# Designing a minibinder for a small CPxCG-related zinc finger protein

The target is a small CPxCG-related zinc finger protein.

Target sequence: MTTCAECGDDFDVSDAREEYRAEWGAAGEEGEYDELYEGGLCGSCALSQTESNLNLGRALMMVNGDEDYDQEHVDRYL

Starting binder: PTMLQMKVMQALRIVEKLQKNPKVSDENRKELRMLEAKFTRLFKLAAMPSEKTKAKFVKTLKSLLEIAESVDDKPLIKDTEELINN

Predicted starting complex, target first:
């Protein structure tokens, strides 16, 4: 059992890896959870962190001029 | 932004262009979303550049190159190779 760095719940790293792999493993590399989070986040928090990075990435694309600009989104995530 | 951060923004531009390419398979569309998340993490890390961050950037660029090659997008192949070899 490991303690999640984000929510503080005890979790099993193998369960977290499988939960993350169920969402993202088919995208390519099976080791994405280990590469990004190194067993430090439960599955729920790891998935939330990836979604947060996607929201920030969209904001960066908006300020770069590559996406339709949404000021509320940019303000929220940048 | 640092020079490395500017290069990561260029990689995100390539990701966005591939996301709009109708030839990209459904599997690779999901991989592009994962690469978007990885480059965004690298953008944050690149505020304090390190050799470890640069190495991760090159590794992630190689995954992006494979997708550009899968659809034979020659301009994006060239752009991605230039970022890898800068």
């Amino acid at each position: 059992m490991t303690t999640c760095a984000e929510c503080g719940d005890d979790f099993d790293v193998s369960d977290a890896r499988e939960e993350y792999r169920a969402e993202w493993g088919a995208a390519g590399e099976e080791g994405e959870y280990d590469e990004l989070y190194e067993g430090g986040l439960c599955g729920s928090c790891a998935l939330s962190q990836t979604e947060s990075n996607l929201n920030l990435g969209r904001a960066l694309m908006m300020v770069n001029g590559d996406e339709d600009y949404d000021q509320e989104h940019v303000d929220r995530y940048l | 932004p640092t020079m490395l951060q500017m290069k990561v923004m260029q990689a995100l531009r390539i990701v966005e262009k591939l996301q709009k390419n109708p030839k990209v398979s459904d599997e690779n569309r999901k991989e592009l979303r994962m690469l978007e998340a990885k480059f965004t993490r690298l953008f944050k890390l690149a505020a304090m550049p390190s050799e470890k961050t640069k190495a991760k950037f090159v590794k992630t660029l190689k995954s992006l190159l494979e997708i550009a090659e899968s659809v034979d997008d020659k301009p994006l192949i060239k752009d991605t190779e230039e970022l890898i070899n800068n």

Every structure and every change in binding described here comes from computation, not measurement.

## 1. Gln at position 36

What happens when Glu36→Gln removes a charge from the binder's second helix?

Prediction: The edit is helpful, and this variant becomes the baseline, the best design so far. Both side chains rest against target Leu54 and Met61, but glutamine also hydrogen-bonds to the backbone of Leu54. Its amide can donate a hydrogen bond, which a carboxylate cannot, and probably suits these nonpolar neighbours better.

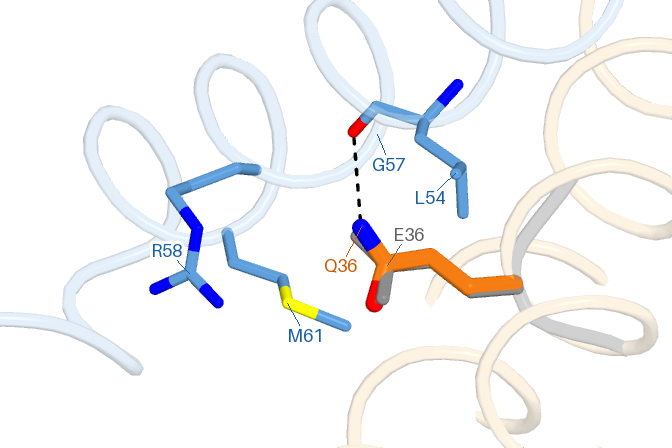
Glu36→Gln, with the old side chain in gray, the new in orange, and target Leu54, Gly57, Arg58 and Met61 in blue. Throughout, dashed lines are the polar contacts of just the one model drawn; a bond that most other predictions lack is treated as absent in the text.

## 2. Positions 9, 36 and 41

How does the binder fare with Met9→Leu + Gln36→Glu + Arg41→Lys?

Prediction: The combination is harmful, so the baseline stands. In helix 1, Leu9 keeps target Leu60 but loses Asn64. In helix 2, Glu36 gives up the hydrogen bond to target Leu54, while Lys41 still bonds to the backbone of target Leu36 but no longer nestles against that residue. Undoing the previous edit probably explains at least part of the loss.

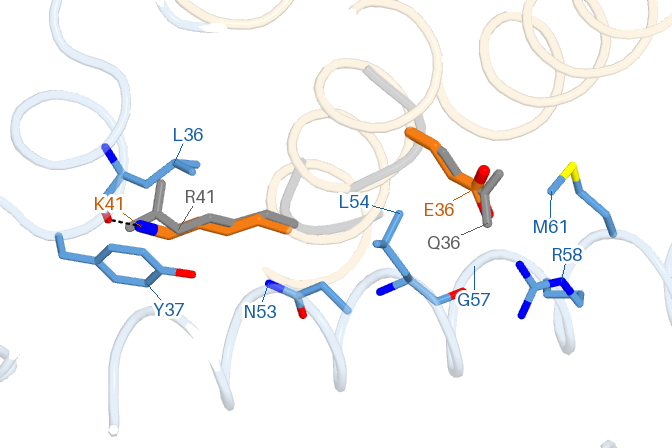
Gln36→Glu and Arg41→Lys, with target residues including Leu36, Leu54 and Met61.

## 3. Gly at position 40

What follows when Thr40→Gly removes a side chain from helix 2?

Prediction: This is helpful and is carried forward. Threonine contacts target Asn53, Leu56 and Gly57 and hydrogen-bonds to the Asn53 backbone, whereas glycine only grazes them. Elsewhere, binder Met9 now reaches target Val63, and binder Leu12 reaches target Gly57. Glycine usually costs helix stability, but here the space it frees may let the two proteins settle closer.

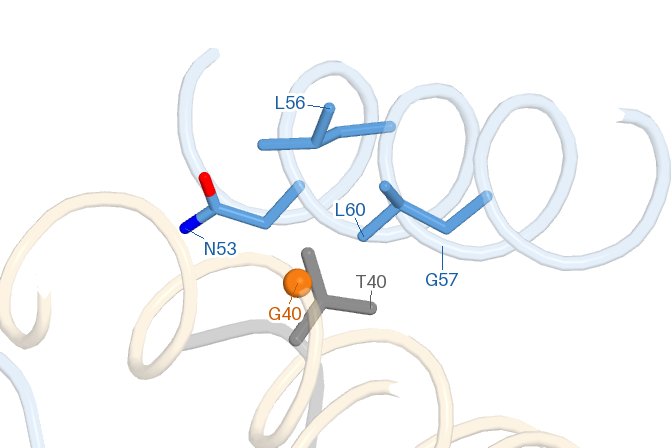
Thr40→Gly opposite target Asn53, Leu56, Gly57 and Leu60.

## 4. Tyr at position 43

Does the hydroxyl added by Phe43→Tyr matter?

Prediction: It is harmless but brings no gain, and Phe43 stays. Either ring leans from helix 2 onto target Leu60, and the hydroxyl finds no steady partner.

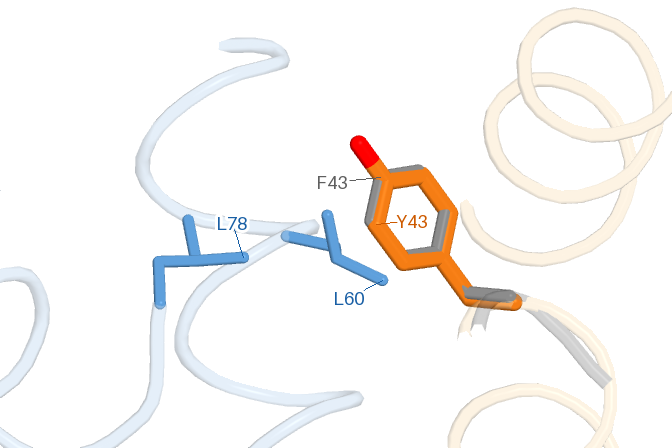
Phe43→Tyr with target Leu60 and Leu78.

## 5. Lys at position 33

What comes of exchanging one positive residue for another with Arg33→Lys?

Prediction: The exchange is neutral and is not kept. From helix 2, arginine lies against target Trp24 and Leu54, while lysine reaches only Trp24. Arginine's contact with the leucine apparently adds little.

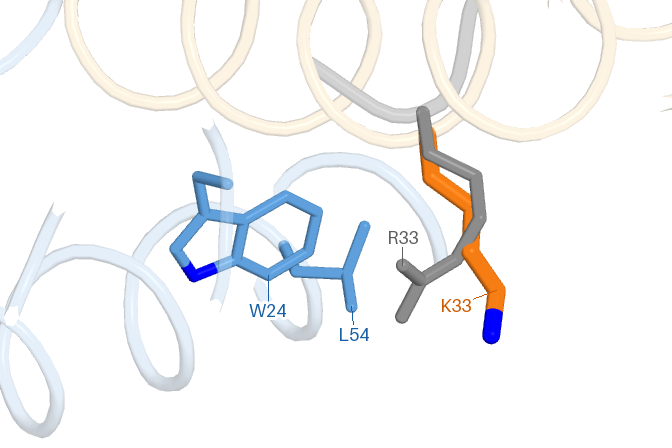
Arg33→Lys beside target Trp24 and Leu54.

## 6. Positions 12, 37 and 59

What does Leu12→Val + Ala37→Asn + Lys59→His do, with an edit in each helix?

Prediction: The set is severely harmful and is dropped. In the baseline, Leu12 meets target Gly57, Leu60 and Met61, Ala37 sits against target Asn53 and Leu54, and Lys59 pairs with target Glu35. The variant cannot be placed reliably on the target, so its contacts are unknown. Shorter reach at 12, crowding at 37 and a lost charge at 59 are all possible causes.

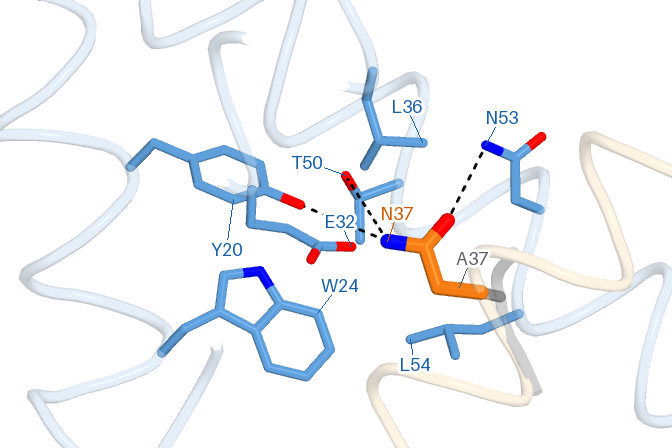
Ala37→Asn among target residues including Trp24, Thr50, Asn53 and Leu54.

## 7. Positions 16, 20 and 33

Where does Glu16→Ala + Lys20→Arg + Arg33→Trp leave the design?

Prediction: Together the edits are helpful, and all three enter the baseline. In helix 1, Ala16 keeps contact with target Met61 and Asp66 while removing a negative charge beside that aspartate. Arg20 hydrogen-bonds to the backbone of target Asp66, a residue lysine only brushes. In helix 2, Trp33 lies against target Trp24 and Leu54 as arginine does, but offers a broad aromatic face. Binder Arg13 loses some contact with target Asn64. Each edit has plausible chemistry, but none can be credited alone.

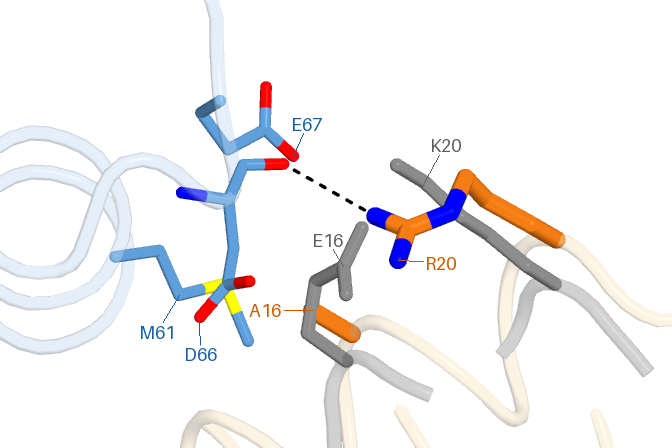
Glu16→Ala and Lys20→Arg near target Met61, Asp66 and Glu67.

## 8. Asp at position 27

Does shortening an acidic side chain with Glu27→Asp make a difference?

Prediction: The edit is harmless, and the baseline is unchanged. Glu27, early in helix 2, only skims target Ala27, and aspartate makes no lasting contact, as suits a peripheral position. Binder Met34 picks up target Glu32 without evident benefit.

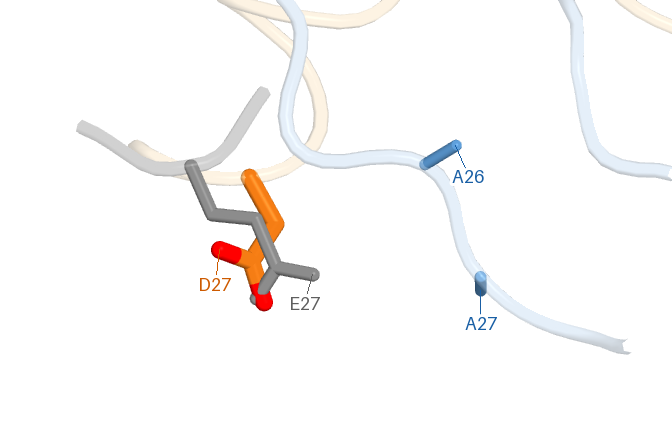
Glu27→Asp near target Ala26 and Ala27.

## 9. Positions 34, 44 and 59

What should we expect from Met34→Phe + Lys44→His + Lys59→Arg?

Prediction: This variant is harmful and is set aside. Phe34 keeps methionine's contacts with target Tyr20 and Trp24 and spreads to Ala27, Gly28, Glu32 and Leu36. However, binder Trp33 loses target Trp24, and binder Arg41 no longer rests against target Leu36. His44 lacks lysine's hydrogen bond to target Asn53 and scarcely reaches Leu56, while Arg59 preserves the salt bridge to target Glu35. The phenyl ring may displace its neighbours, or the loss at 44 may dominate.

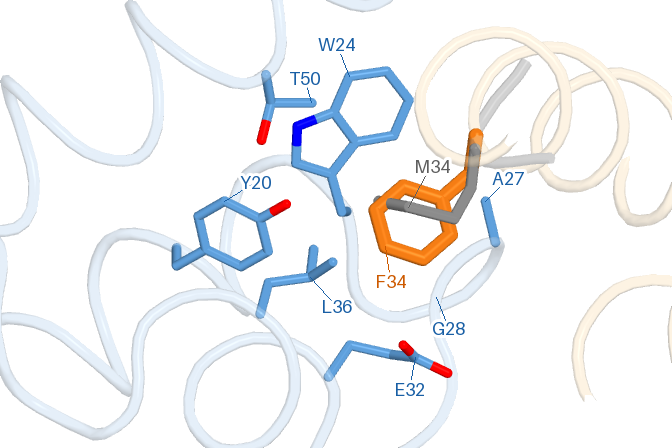
Met34→Phe among target residues including Tyr20, Trp24, Glu32 and Leu36.

## 10. Asn at position 16

How does helix 1 take the polar edit Ala16→Asn?

Prediction: The effect is neutral, so alanine remains. Asparagine retains the contacts with target Met61 and Asp66 and adds a hydrogen bond to Glu67. Such a bond may merely replace one made with water.

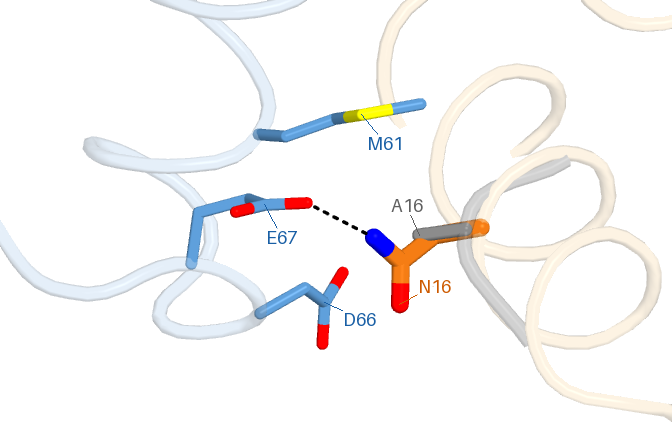
Ala16→Asn with target Met61, Asp66 and Glu67.

## 11. Tyr at position 31

What if Glu31→Tyr replaces an acid in helix 2 with a ring?

Prediction: It is harmless, no more, and is not adopted. Glutamate sits near the like charges of target Glu29 and Glu32. Tyrosine instead lies along target Ala27, Gly28 and Glu29, hydrogen-bonding to the last. These contacts look favourable and do not explain the flat result.

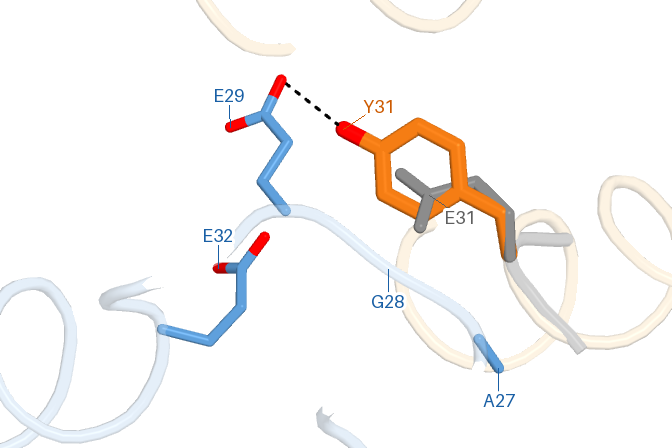
Glu31→Tyr beside target Ala27, Gly28, Glu29 and Glu32.

## 12. Ser at position 41

How much changes when Arg41→Ser trims a long side chain in helix 2?

Prediction: Very little; the edit is harmless, and the baseline keeps arginine. Serine still touches target Asn53 but gives up both the contact with target Leu36 and the hydrogen bond to its backbone. Those interactions appear dispensable.

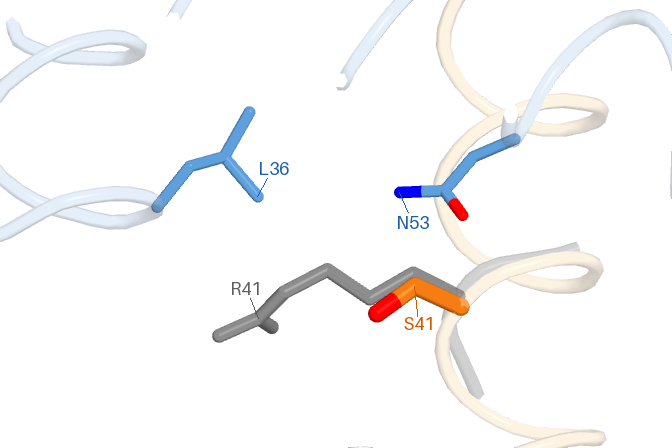
Arg41→Ser with target Leu36 and Asn53.

## 13. His at position 52

Does the interface respond to Lys52→His in helix 3?

Prediction: The variant comes out neutral and is not retained. Lysine only just reaches target Glu38, and histidine has no consistent partner, so there is probably little to lose.

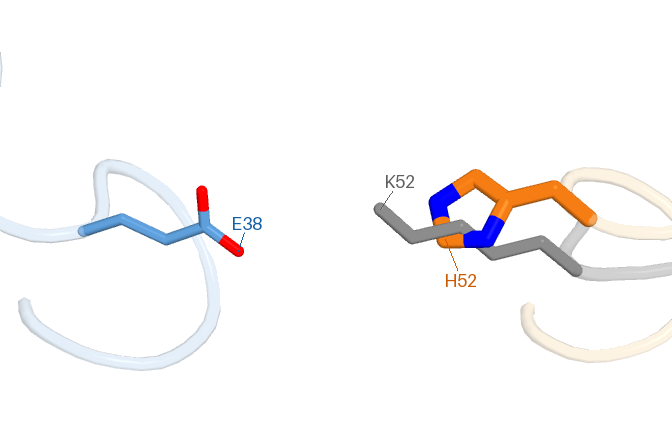
Lys52→His near target Glu38.

## 14. Glu at position 37

What is the effect of Ala37→Glu, midway along helix 2?

Prediction: It is severely harmful, and alanine stays. Glutamate keeps alanine's neighbours, target Asn53 and Leu54, adds Thr50 and hydrogen-bonds to Asn53. Yet binder Trp33 loses target Trp24, binder Met34 loses target Tyr20, and binder Lys30 loses its bond to the backbone of target Glu23. A larger, charged group in this tight spot probably pries the adjoining interface apart.

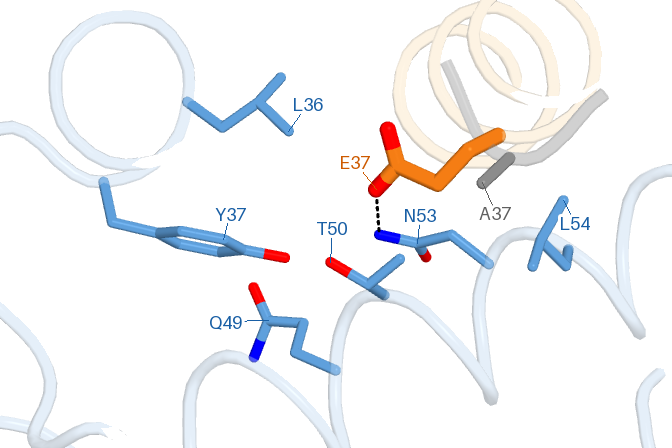
Ala37→Glu among target residues including Thr50, Asn53 and Leu54.

## 15. Glu at position 13

What does the charge reversal Arg13→Glu do in helix 1?

Prediction: The reversal is harmless, though not carried forward. Arginine forms a salt bridge with target Asp66 and bonds to the backbone of target Asn64. Glutamate loses both and sets a like charge against Asp66. The contacts do not account for this tolerance.

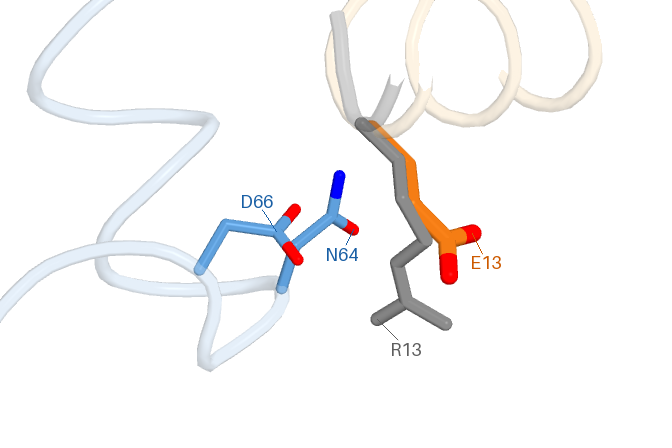
Arg13→Glu beside target Asn64 and Asp66.

## 16. Positions 38, 40 and 59

How does Lys38→His + Gly40→Phe + Lys59→Asp compare with the baseline?

Prediction: The trio is strongly harmful and is discarded. In the baseline, Lys38 forms salt bridges with target Glu32 and Glu35, Lys59 also pairs with Glu35, and Gly40 lightly meets the target helix around Gly57. No trustworthy arrangement emerges for the variant. Phenylalanine may not fit, and the target's acidic patch loses both lysines while facing a new acid, but these effects cannot be separated.

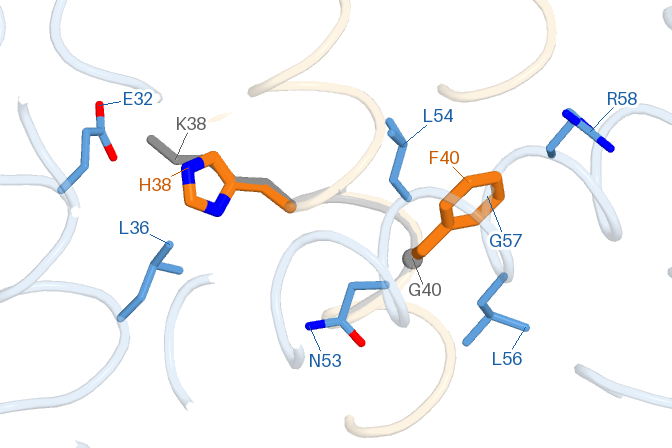
Gly40→Phe and Lys38→His overlaid on the baseline's pose, with target residues including Glu32, Asn53, Leu56 and Gly57.

## 17. Pro at position 20

What happens with Arg20→Pro, late in helix 1?

Prediction: Proline is harmless here, and the baseline holds. Arginine's hydrogen bond to the backbone of target Asp66 disappears, with no steady contact in its place. That bond seems to matter little, hinting that the gain in variant 7 owes more to positions 16 or 33.

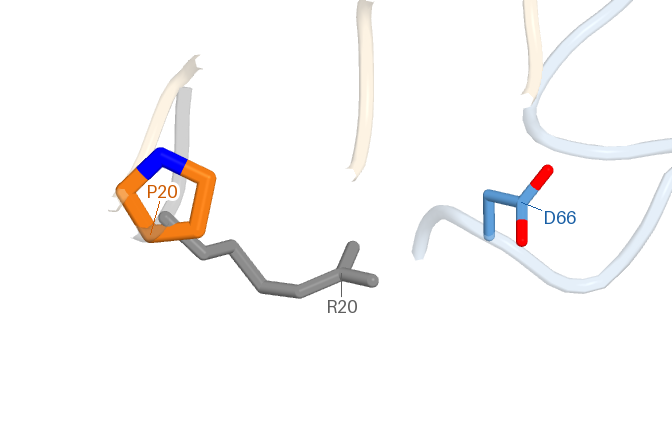
Arg20→Pro near target Asp66.

## 18. Positions 13, 37 and 43

What results from Arg13→Glu + Ala37→Ile + Phe43→Ile?

Prediction: These edits are severely harmful together, and none is kept. Glu13 again trades a salt bridge for a like charge near target Asp66, which is harmless alone. Ile43 keeps target Leu60 and adds Leu56. Ile37 keeps target Leu54 but exchanges Asn53 for Trp24 and Thr50. Meanwhile, binder Lys30 loses target Glu23 and Trp24, and binder Met9 loses target Val63. Crowding at 37 would fit variants 6 and 14, although Ile43 may contribute.

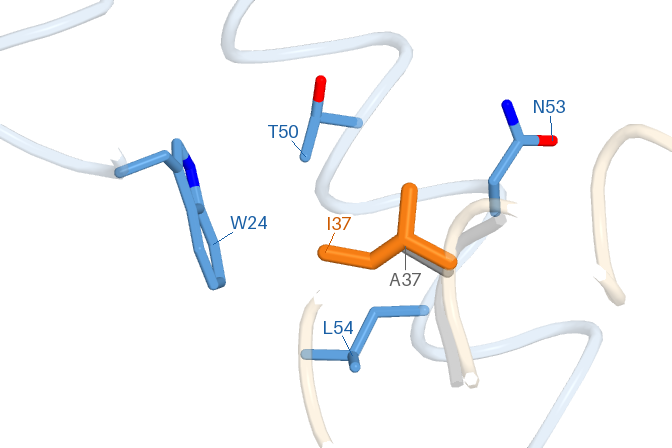
Ala37→Ile with target Trp24, Thr50, Asn53 and Leu54.

## What this target wants from a binder

The best design overall is variant 7: PTMLQMKVMQALRIVAKLQRNPKVSDENRKELWMLQAKFGRLFKLAAMPSEKTKAKFVKTLKSLLEIAESVDDKPLIKDTEELINN

It carries Glu16→Ala + Lys20→Arg + Arg33→Trp + Glu36→Gln + Thr40→Gly. It is predicted to bind far better than the starting binder, and its interface is modelled with confidence.

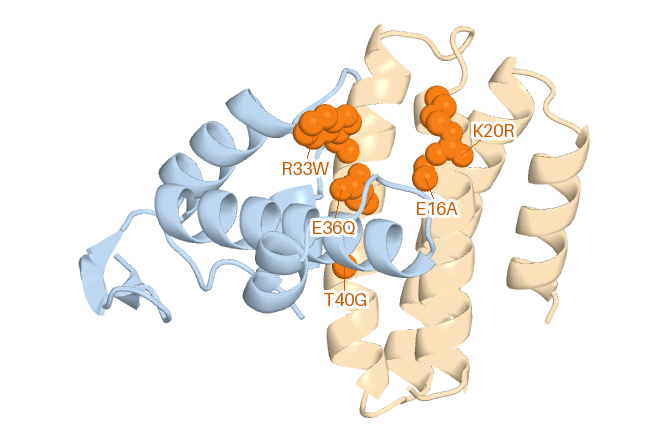
The final complex, with the target in pale blue, the binder in pale orange and side chains that differ from the start as orange spheres.

The predictions favor a close fit against the target helix that runs through Asn53, Leu54, Gly57 and Met61. The clearest preferences lie in binder helix 2: a neutral hydrogen-bond donor at 36, where glutamine beats glutamate, and very small residues at 37 and 40, namely alanine and glycine.

Nonpolar contacts surround this centre. Binder Met9, Leu12 and Phe43 cover target Leu60, with tyrosine equally acceptable at 43, while binder Trp33 and Met34 meet target Trp24. An uncharged residue at 16 appears to suit target Asp66, and binder Lys38 and Lys59 complement the acidic patch around target Glu35. Support for these choices is less direct, resting mostly on contacts and combined edits.

Binder positions 13, 20, 27, 31, 41 and 52 each tolerate the single edit tried, even where a salt bridge or hydrogen bond is lost. The predictions argue most clearly against enlarging position 37, and more tentatively against bulk at 40 or removing the positive charges opposite target Glu35. They also disfavor gaining contacts at one position while neighbouring residues lose their hold on target Trp24.